The target was the Clp R domain of the chaperone protein ClpB from Chlamydia trachomatis serovar D.

Target sequence: MEKFSDAVSEALEKAFELAKNSKHSYVTENHLLKSLLQNPGSLFCLVIKDVHGNLGLLTSAVDDALRREPTVVEGTAVASPSPSLQQLLLNAHQEARSMGDEYLSGDHLLLAFWRSTKEPFASWRKTVKTTSEALKELITKLRQG

Starting nanobody, numbered sequentially along the chain: EVQLVESGGGLVQPGGSLRLSCAASGFTFSLFSMGWFRQAPGQEREFVALISSLIGITDYEDSAKGRFTISRDNAKNTVYLQMNSLKPEDTGVYFCAADRRGGREVKDYKYWGQGTQVTVSS

Modelled complex:
């Protein structure tokens, strides 16, 4: 049974709200990513800053992707989690378990995003010179400090 | 207002099958874990099955493994329990439950339906 940290749970709620308000039929990893980027003090964003990732560039790319998401007509079904969002969360859950953590948090999500093939994150992360292993090592050091 | 409405219960012979449904409203269904519990006469309400919210991790009590399947349809706000190879011991009122986290215990669930009767008898 997965357990989300309060910060991740809140980000997921905001992602569902965003999709509903945008009249999108799916809640995608980009909706979650937008919600995470709206909290620059979060662990997710702090790790990106530590590896010199351009948050502004990422935010702009995510906004463009969300504008291209198809909208639904009135009276359609409630937004559903996309298969890619579900796979991202499964991968993040597996990261949390491999690290011995009970709760799925922003650092596990970031590690899962580093493995995602979905745009725009997949292209954006190529501008950041780090590997999943180096990123996991950095996250471990940040927990100690 | 949160509502959970179970259906699909009935009388069935041993070895038979039933499919229970639970229609949910009043909350963002995809964010909630869903569970099925049963209560036999004179007994406490006991865990049968659960399915987690977004990842869809399932868990079953020991006697249900291999016979029951929990599933959910987020587009229809509905959770299902397919019950095969039914035994007299499966007799009871089956309740649908919902919570942001969920678990194997009654206390892990905030919202409950009114239940549907399942009777397995010769």
């Amino acid at each position: 049974m997965e357990k989300f940290s309060d910060a991740v749970s809140e980000a997921l709620e905001k992602a569902f709200e965003l999709a509903k308000n945008s009249k999108h039929s799916y809640v995608t990893e980009n909706h979650l990513l937008k919600s995470l980027l709206q909290n620059p003090g979060s662990l997710f964003c702090l790790v990106i800053k530590d590896v010199h990732g351009n948050l502004g560039l990422l935010t702009s790319a995510v906004d463009d992707a969300l504008r291209r998401e198809p909208t639904v007509v009135e009276g359609t079904a409630v937004a559903s989690p996309s298969p890619s969002l579900q796979q991202l969360l499964l991968n993040a859950h597996q990261e949390a378990r491999s690290m011995g953590d009970e709760y799925l948090s922003g650092d596990h999500l970031l590690l899962a995003f580093w493995r995602s093939t979905k745009e725009p994150f997949a292209s954006w992360r190529k501008t950041v010179k780090t590997t999943s292993e180096a990123l996991k090592e950095l996250i471990t050091k940040l927990r100690q400090g | 207002e949160v509502q959970l409405v179970e259906s699909g219960g009935g009388l069935v012979q041993p070895g038979g099958s039933l499919r229970l449904s639970c229609a949910a409203s009043g909350f963002t269904f995809s964010l909630f874990s869903m569970g099925w519990f049963r209560q036999a006469p004179g007994q406490e309400r006991e865990f049968v099955a659960l399915i987690s919210s977004l990842i869809g991790i399932t868990d079953y009590e020991d006697s249900a493994k291999g016979r029951f399947t929990i599933s959910r349809d987020n587009a229809k706000n509905t959770v299902y329990l397919q019950m095969n190879s039914l035994k007299p011991e499966d007799t009871g009122v089956y309740f649908c439950a919902a919570d942001r986290r969920g678990g194997r215990e009654v206390k892990d669930y905030k919202y409950w339906g009114q239940g549907t009767q399942v009777t397995v008898s010769s």

All structures and binding outcomes described here were computed, and none was measured.

## Trial 1: S53→Q

Binder S53, in CDR2, only grazed target E2 and F4. With glutamine in its place, predicted binding was slightly improved, and this design became the baseline. Q53 rested against target F4, suggesting that the longer side chain reached the ring more easily.

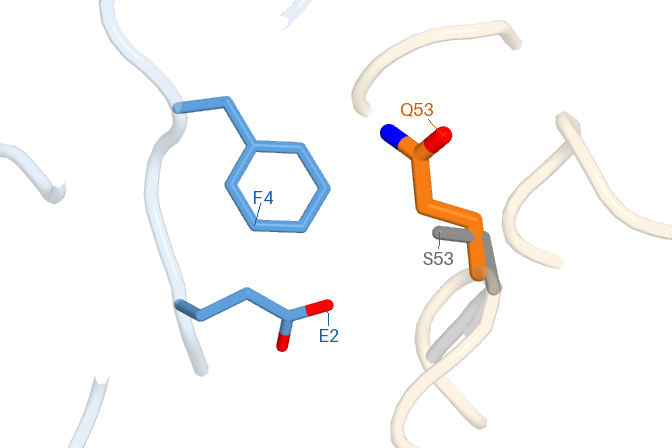
S53→Q beside target E2 and F4, with the old side chain in gray, the new one in orange and target residues in blue. Dashes in these pictures mark polar contacts in a single prediction; only those that persist from model to model count as bonds in the text.

## Trial 2: S52→R

Arginine replaced CDR2 residue S52, which had hydrogen-bonded to target E2. The variant was far inferior to the baseline by the score and was dropped. R52 contacted target M1 and F4 and bonded to the E2 backbone, but the binder shifted, and its T28 and S30 left target F16. Accommodating the bulky arginine may have displaced CDR1.

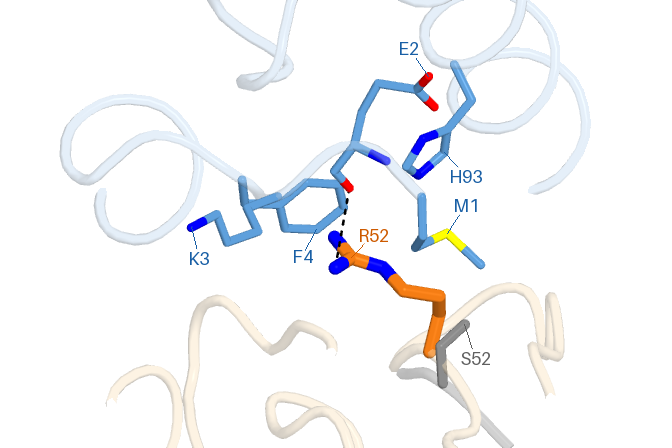
S52→R with target M1, E2, K3, F4 and H93.

## Trial 3: L31→M + L54→Y + I57→H

In CDR1, L31 touched target E13 and F16. In CDR2, L54 lay among target F4, L12, F16, P81 and L89, its backbone hydrogen-bonded to Q86, while binder I57 met target M1, E2 and H93. Predicted affinity was lower after these edits, and the baseline stood.

M31 kept the same partners and H57 hydrogen-bonded to target E2, but Y54 lost target P81, Q86 and L89. Binder T28 and S30 traded packing for hydrogen bonds. Tyrosine may have fitted the hydrophobic patch poorly, although its effect was not isolated.

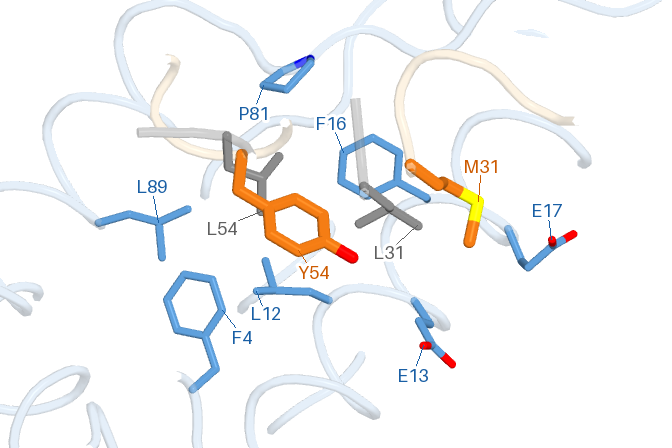
L54→Y + L31→M with target F4, L12, E13, F16, P81 and L89.

## Trial 4: R100→Y

R100, in CDR3, lay against target E13 and formed a salt bridge with it. Tyrosine here was strongly disfavored by the calculation and was not kept. No reliable binding geometry emerged, so the cause was uncertain, though a large, neutral ring might have suited this acidic surface poorly.

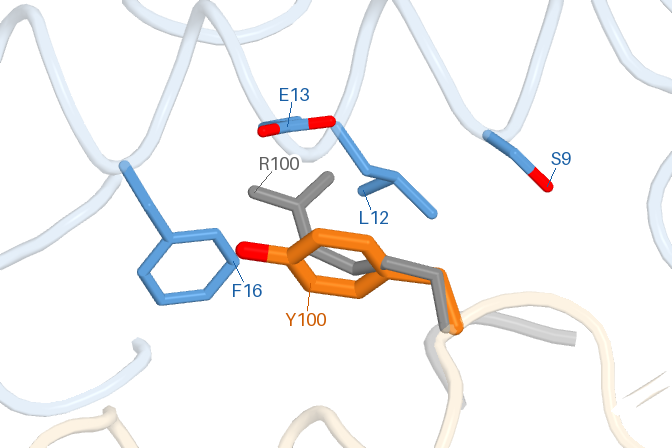
R100→Y near target S9, L12, E13 and F16, with the earlier binder superimposed on the new pose.

## Trial 5: S52→N + L54→I + R101→S

Binder S52 bonded to target E2, binder L54 occupied the hydrophobic patch, and R101 in CDR3 formed a salt bridge with target D6. The triple variant was a poorer predicted binder than the baseline and was set aside.

N52 merely brushed target M1, I54 kept leucine's partners except target F16, and S101 touched target K3 in place of the salt bridge. Binder S30, L50 and I55 also lost contacts. The decline could not be assigned to any one edit.

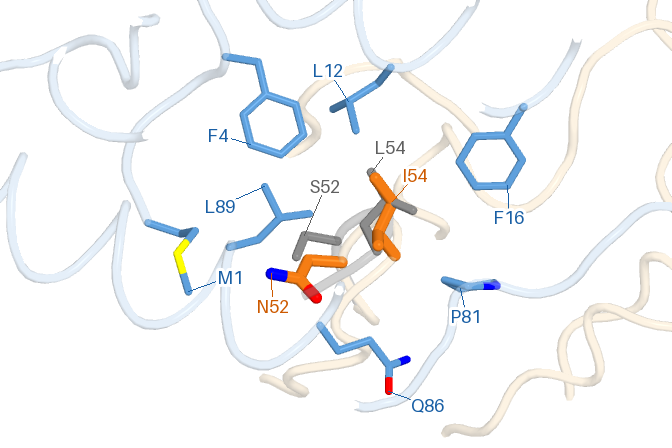
L54→I + S52→N with target M1, F4, L12, F16, P81, Q86 and L89.

## Trial 6: L54→I + D99→S + R101→S

Binder L54 again started in the hydrophobic patch and R101 paired with target D6, whereas D99, in CDR3, had no persistent target partner. Predicted binding was greatly improved, and all three edits entered the baseline.

The pose shifted. I54 contacted target L12, F16, P81, Q86 and L89, and S99 still made no lasting contact. S101 formed a backbone-to-backbone hydrogen bond with target F4, and binder D108 gained a salt bridge to target K3, while the bond from binder S52 to target E2 disappeared.

This design differed from that of trial 5 only in retaining S52 and carrying D99→S, so one or both mattered. Removing the charge at position 99 may have let CDR3 settle differently.

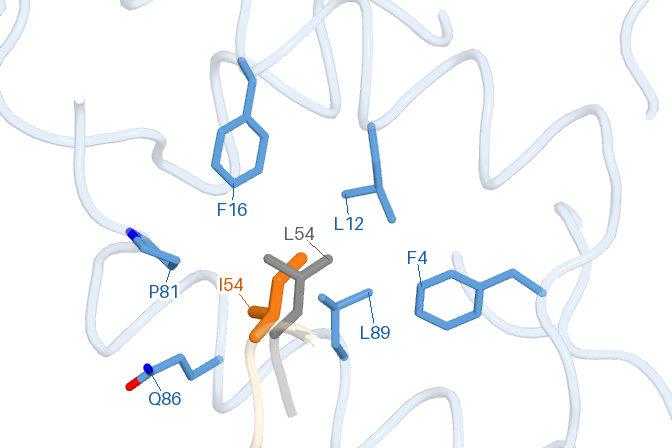
L54→I with target F4, L12, F16, P81, Q86 and L89.

## Trial 7: S101→T

Threonine replaced binder S101, whose backbone bonded to that of target F4. Predicted binding was reduced, so serine stayed. T101 preserved the bond and added packing against F4, leaving the result unexplained by the contacts.

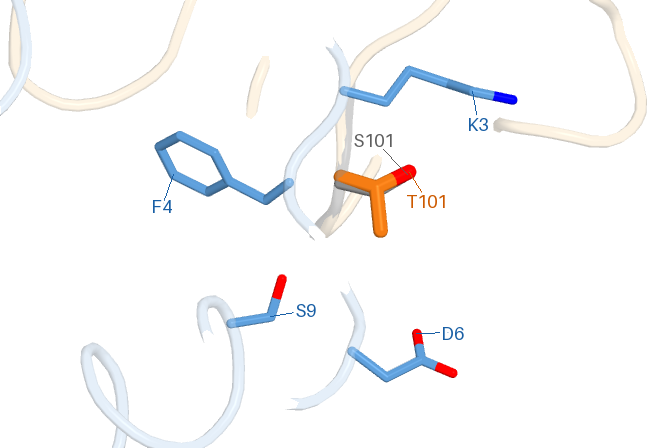
S101→T with target K3, F4, D6 and S9.

## Trial 8: I54→R

Binder I54 sat among target L12, F16, P81, Q86 and L89. Arginine gave a far poorer predicted binder, and the baseline was retained. The complex could not be modelled with confidence, plausibly because burying a long, charged side chain among mostly nonpolar residues is costly.

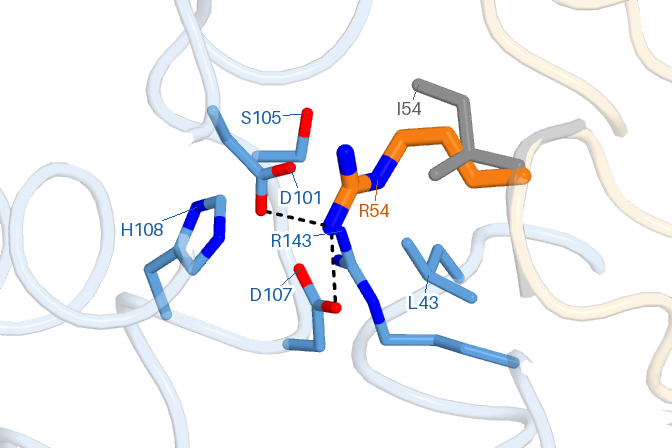
I54→R near target L43, D101, S105, D107, H108 and R143, with the earlier binder superimposed on the new pose.

## Trial 9: L31→F

CDR1 residue L31 contacted L12, E13 and F16 on a target helix. With phenylalanine, predicted affinity was much lower, and the edit was discarded. F31 kept target F16 but exchanged L12 and E13 for V27 and P81, while binder S30 and I54 both lost F16. The ring probably crowded its neighbors away from this shared partner.

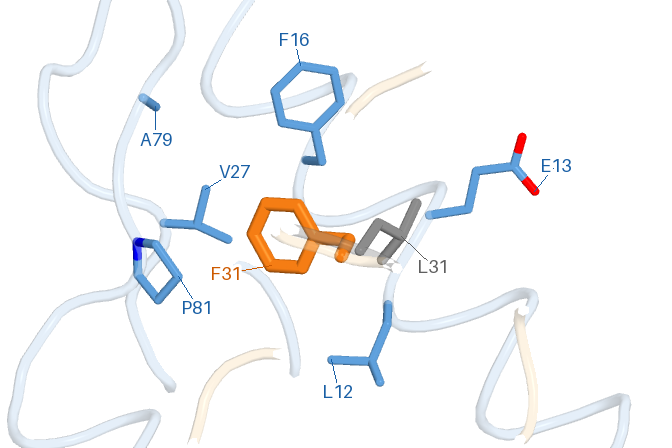
L31→F with target L12, E13, F16, V27, A79 and P81.

## Trial 10: I57→L

In the baseline, CDR2 residue I57 touched only target M1. The leucine variant was slightly superior by the score and was carried forward. L57 kept M1 and also reached target L90, so moving the side-chain branch outward seemed to extend the hydrophobic contact.

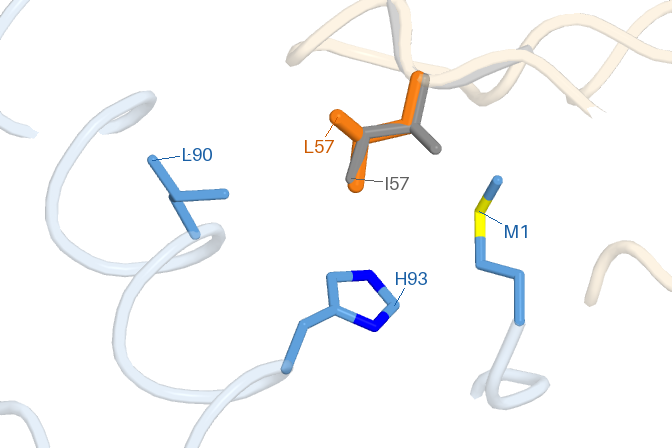
I57→L with target M1, L90 and H93.

## Trial 11: D108→K

This edit reversed the charge of D108, the CDR3 residue salt-bridged to target K3. The calculation strongly disfavored it, and aspartate remained. K108 found no stable partner, and the backbone hydrogen bonds from binder R100 and S101 to target S9 and F4 were lost, although CDR1 and CDR2 picked up some contacts. Repulsion between the lysines may have loosened CDR3 as a whole.

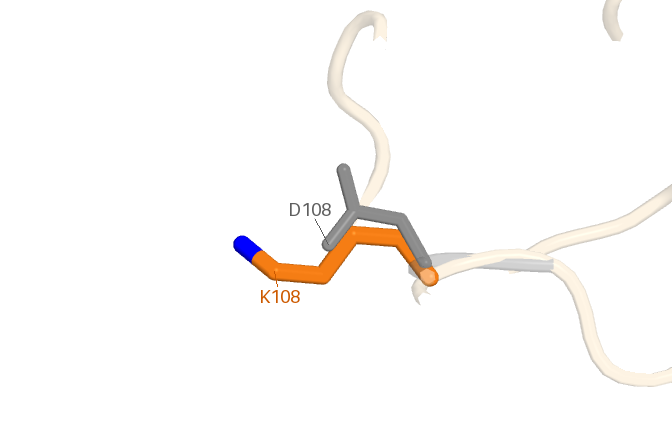
D108→K, with the earlier binder superimposed on the new pose.

## Trial 12: R100→H

Binder R100 made a salt bridge with target E13 and a backbone hydrogen bond to target S9. Histidine slightly reduced predicted binding and was not adopted. H100 kept the backbone bond but lost the salt bridge, and binder I54 gained target L85. The mild penalty suggested that the charge pair helped only modestly, and that tyrosine in trial 4 had brought a further problem, perhaps its size.

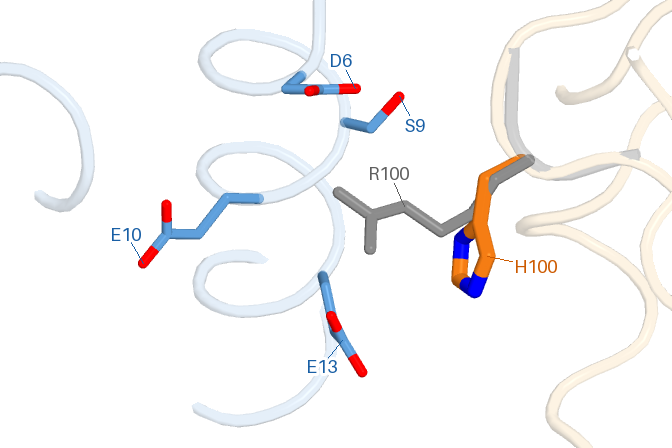
R100→H with target D6, S9, E10 and E13.

## Trial 13: S30→L

S30, in CDR1, lay against target F16. Predicted affinity was slightly higher with leucine, which joined the baseline. L30 spanned target F16 and P81, while binder I54 lost its backbone hydrogen bond to target Q86. The added nonpolar contact may have narrowly outweighed that loss.

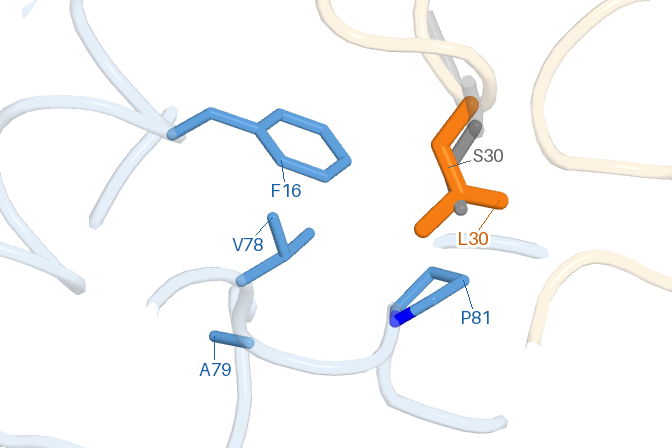
S30→L with target F16, V78, A79 and P81.

## Trial 14: L31→N + T58→I + S101→W

Binder L31 contacted target L12, E13 and F16, T58 in CDR2 skimmed target M1, and binder S101 bonded to the backbone of target F4. The combination was far inferior by the score and was rejected. No dependable pose was obtained, and the edits could not be separated. A polar residue at position 31 or a bulky one at 101 could each have contributed.

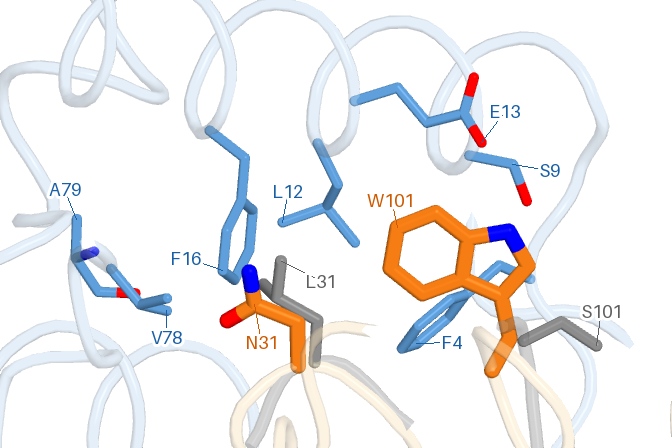
S101→W + L31→N near target F4, S9, L12, E13 and F16, with the earlier binder superimposed on the new pose.

## The resulting design and the target's preferences

The best design came from trial 13 and carried S30→L + S53→Q + L54→I + I57→L + D99→S + R101→S. It was a far better predicted binder than the starting nanobody, and its interface was modelled with confidence.

Final sequence: EVQLVESGGGLVQPGGSLRLSCAASGFTFLLFSMGWFRQAPGQEREFVALISQIIGLTDYEDSAKGRFTISRDNAKNTVYLQMNSLKPEDTGVYFCAASRSGGREVKDYKYWGQGTQVTVSS

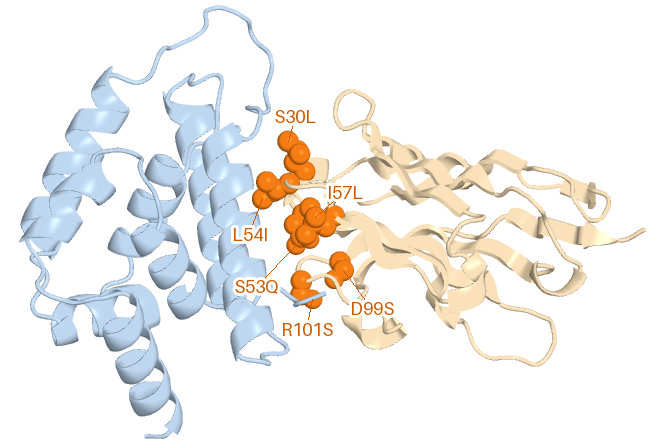
The whole final complex, with the target in pale blue, the binder in pale orange and side chains that differ from the start as orange spheres.

The predictions favored branched aliphatic side chains over the target's hydrophobic surface. Binder L30, L31 and I54 converged on target F16 and together covered L12, P81 and L89. Binder I55 and L57 extended this contact to target Q86, L90, H93 and M1, while binder L50 met target M1 and binder Q53 met target F4.

In CDR3, the predictions favored complementary charges and backbone hydrogen bonds: aspartate at 108 facing target K3, arginine at 100 engaging target E13 and S9, and a small serine at 101 beside the backbone of target F4. The edits at 54, 99 and 101 brought their large gain as a group, and their individual shares remained unknown.

The calculation most clearly disfavored arginine at binder positions 52 and 54, lysine at 108, phenylalanine at 31 and tyrosine at 100, and even threonine at 101 was inferior to serine. Extra bulk gave small predicted gains at positions 30 and 53, where it added packing and left the surrounding interface largely intact.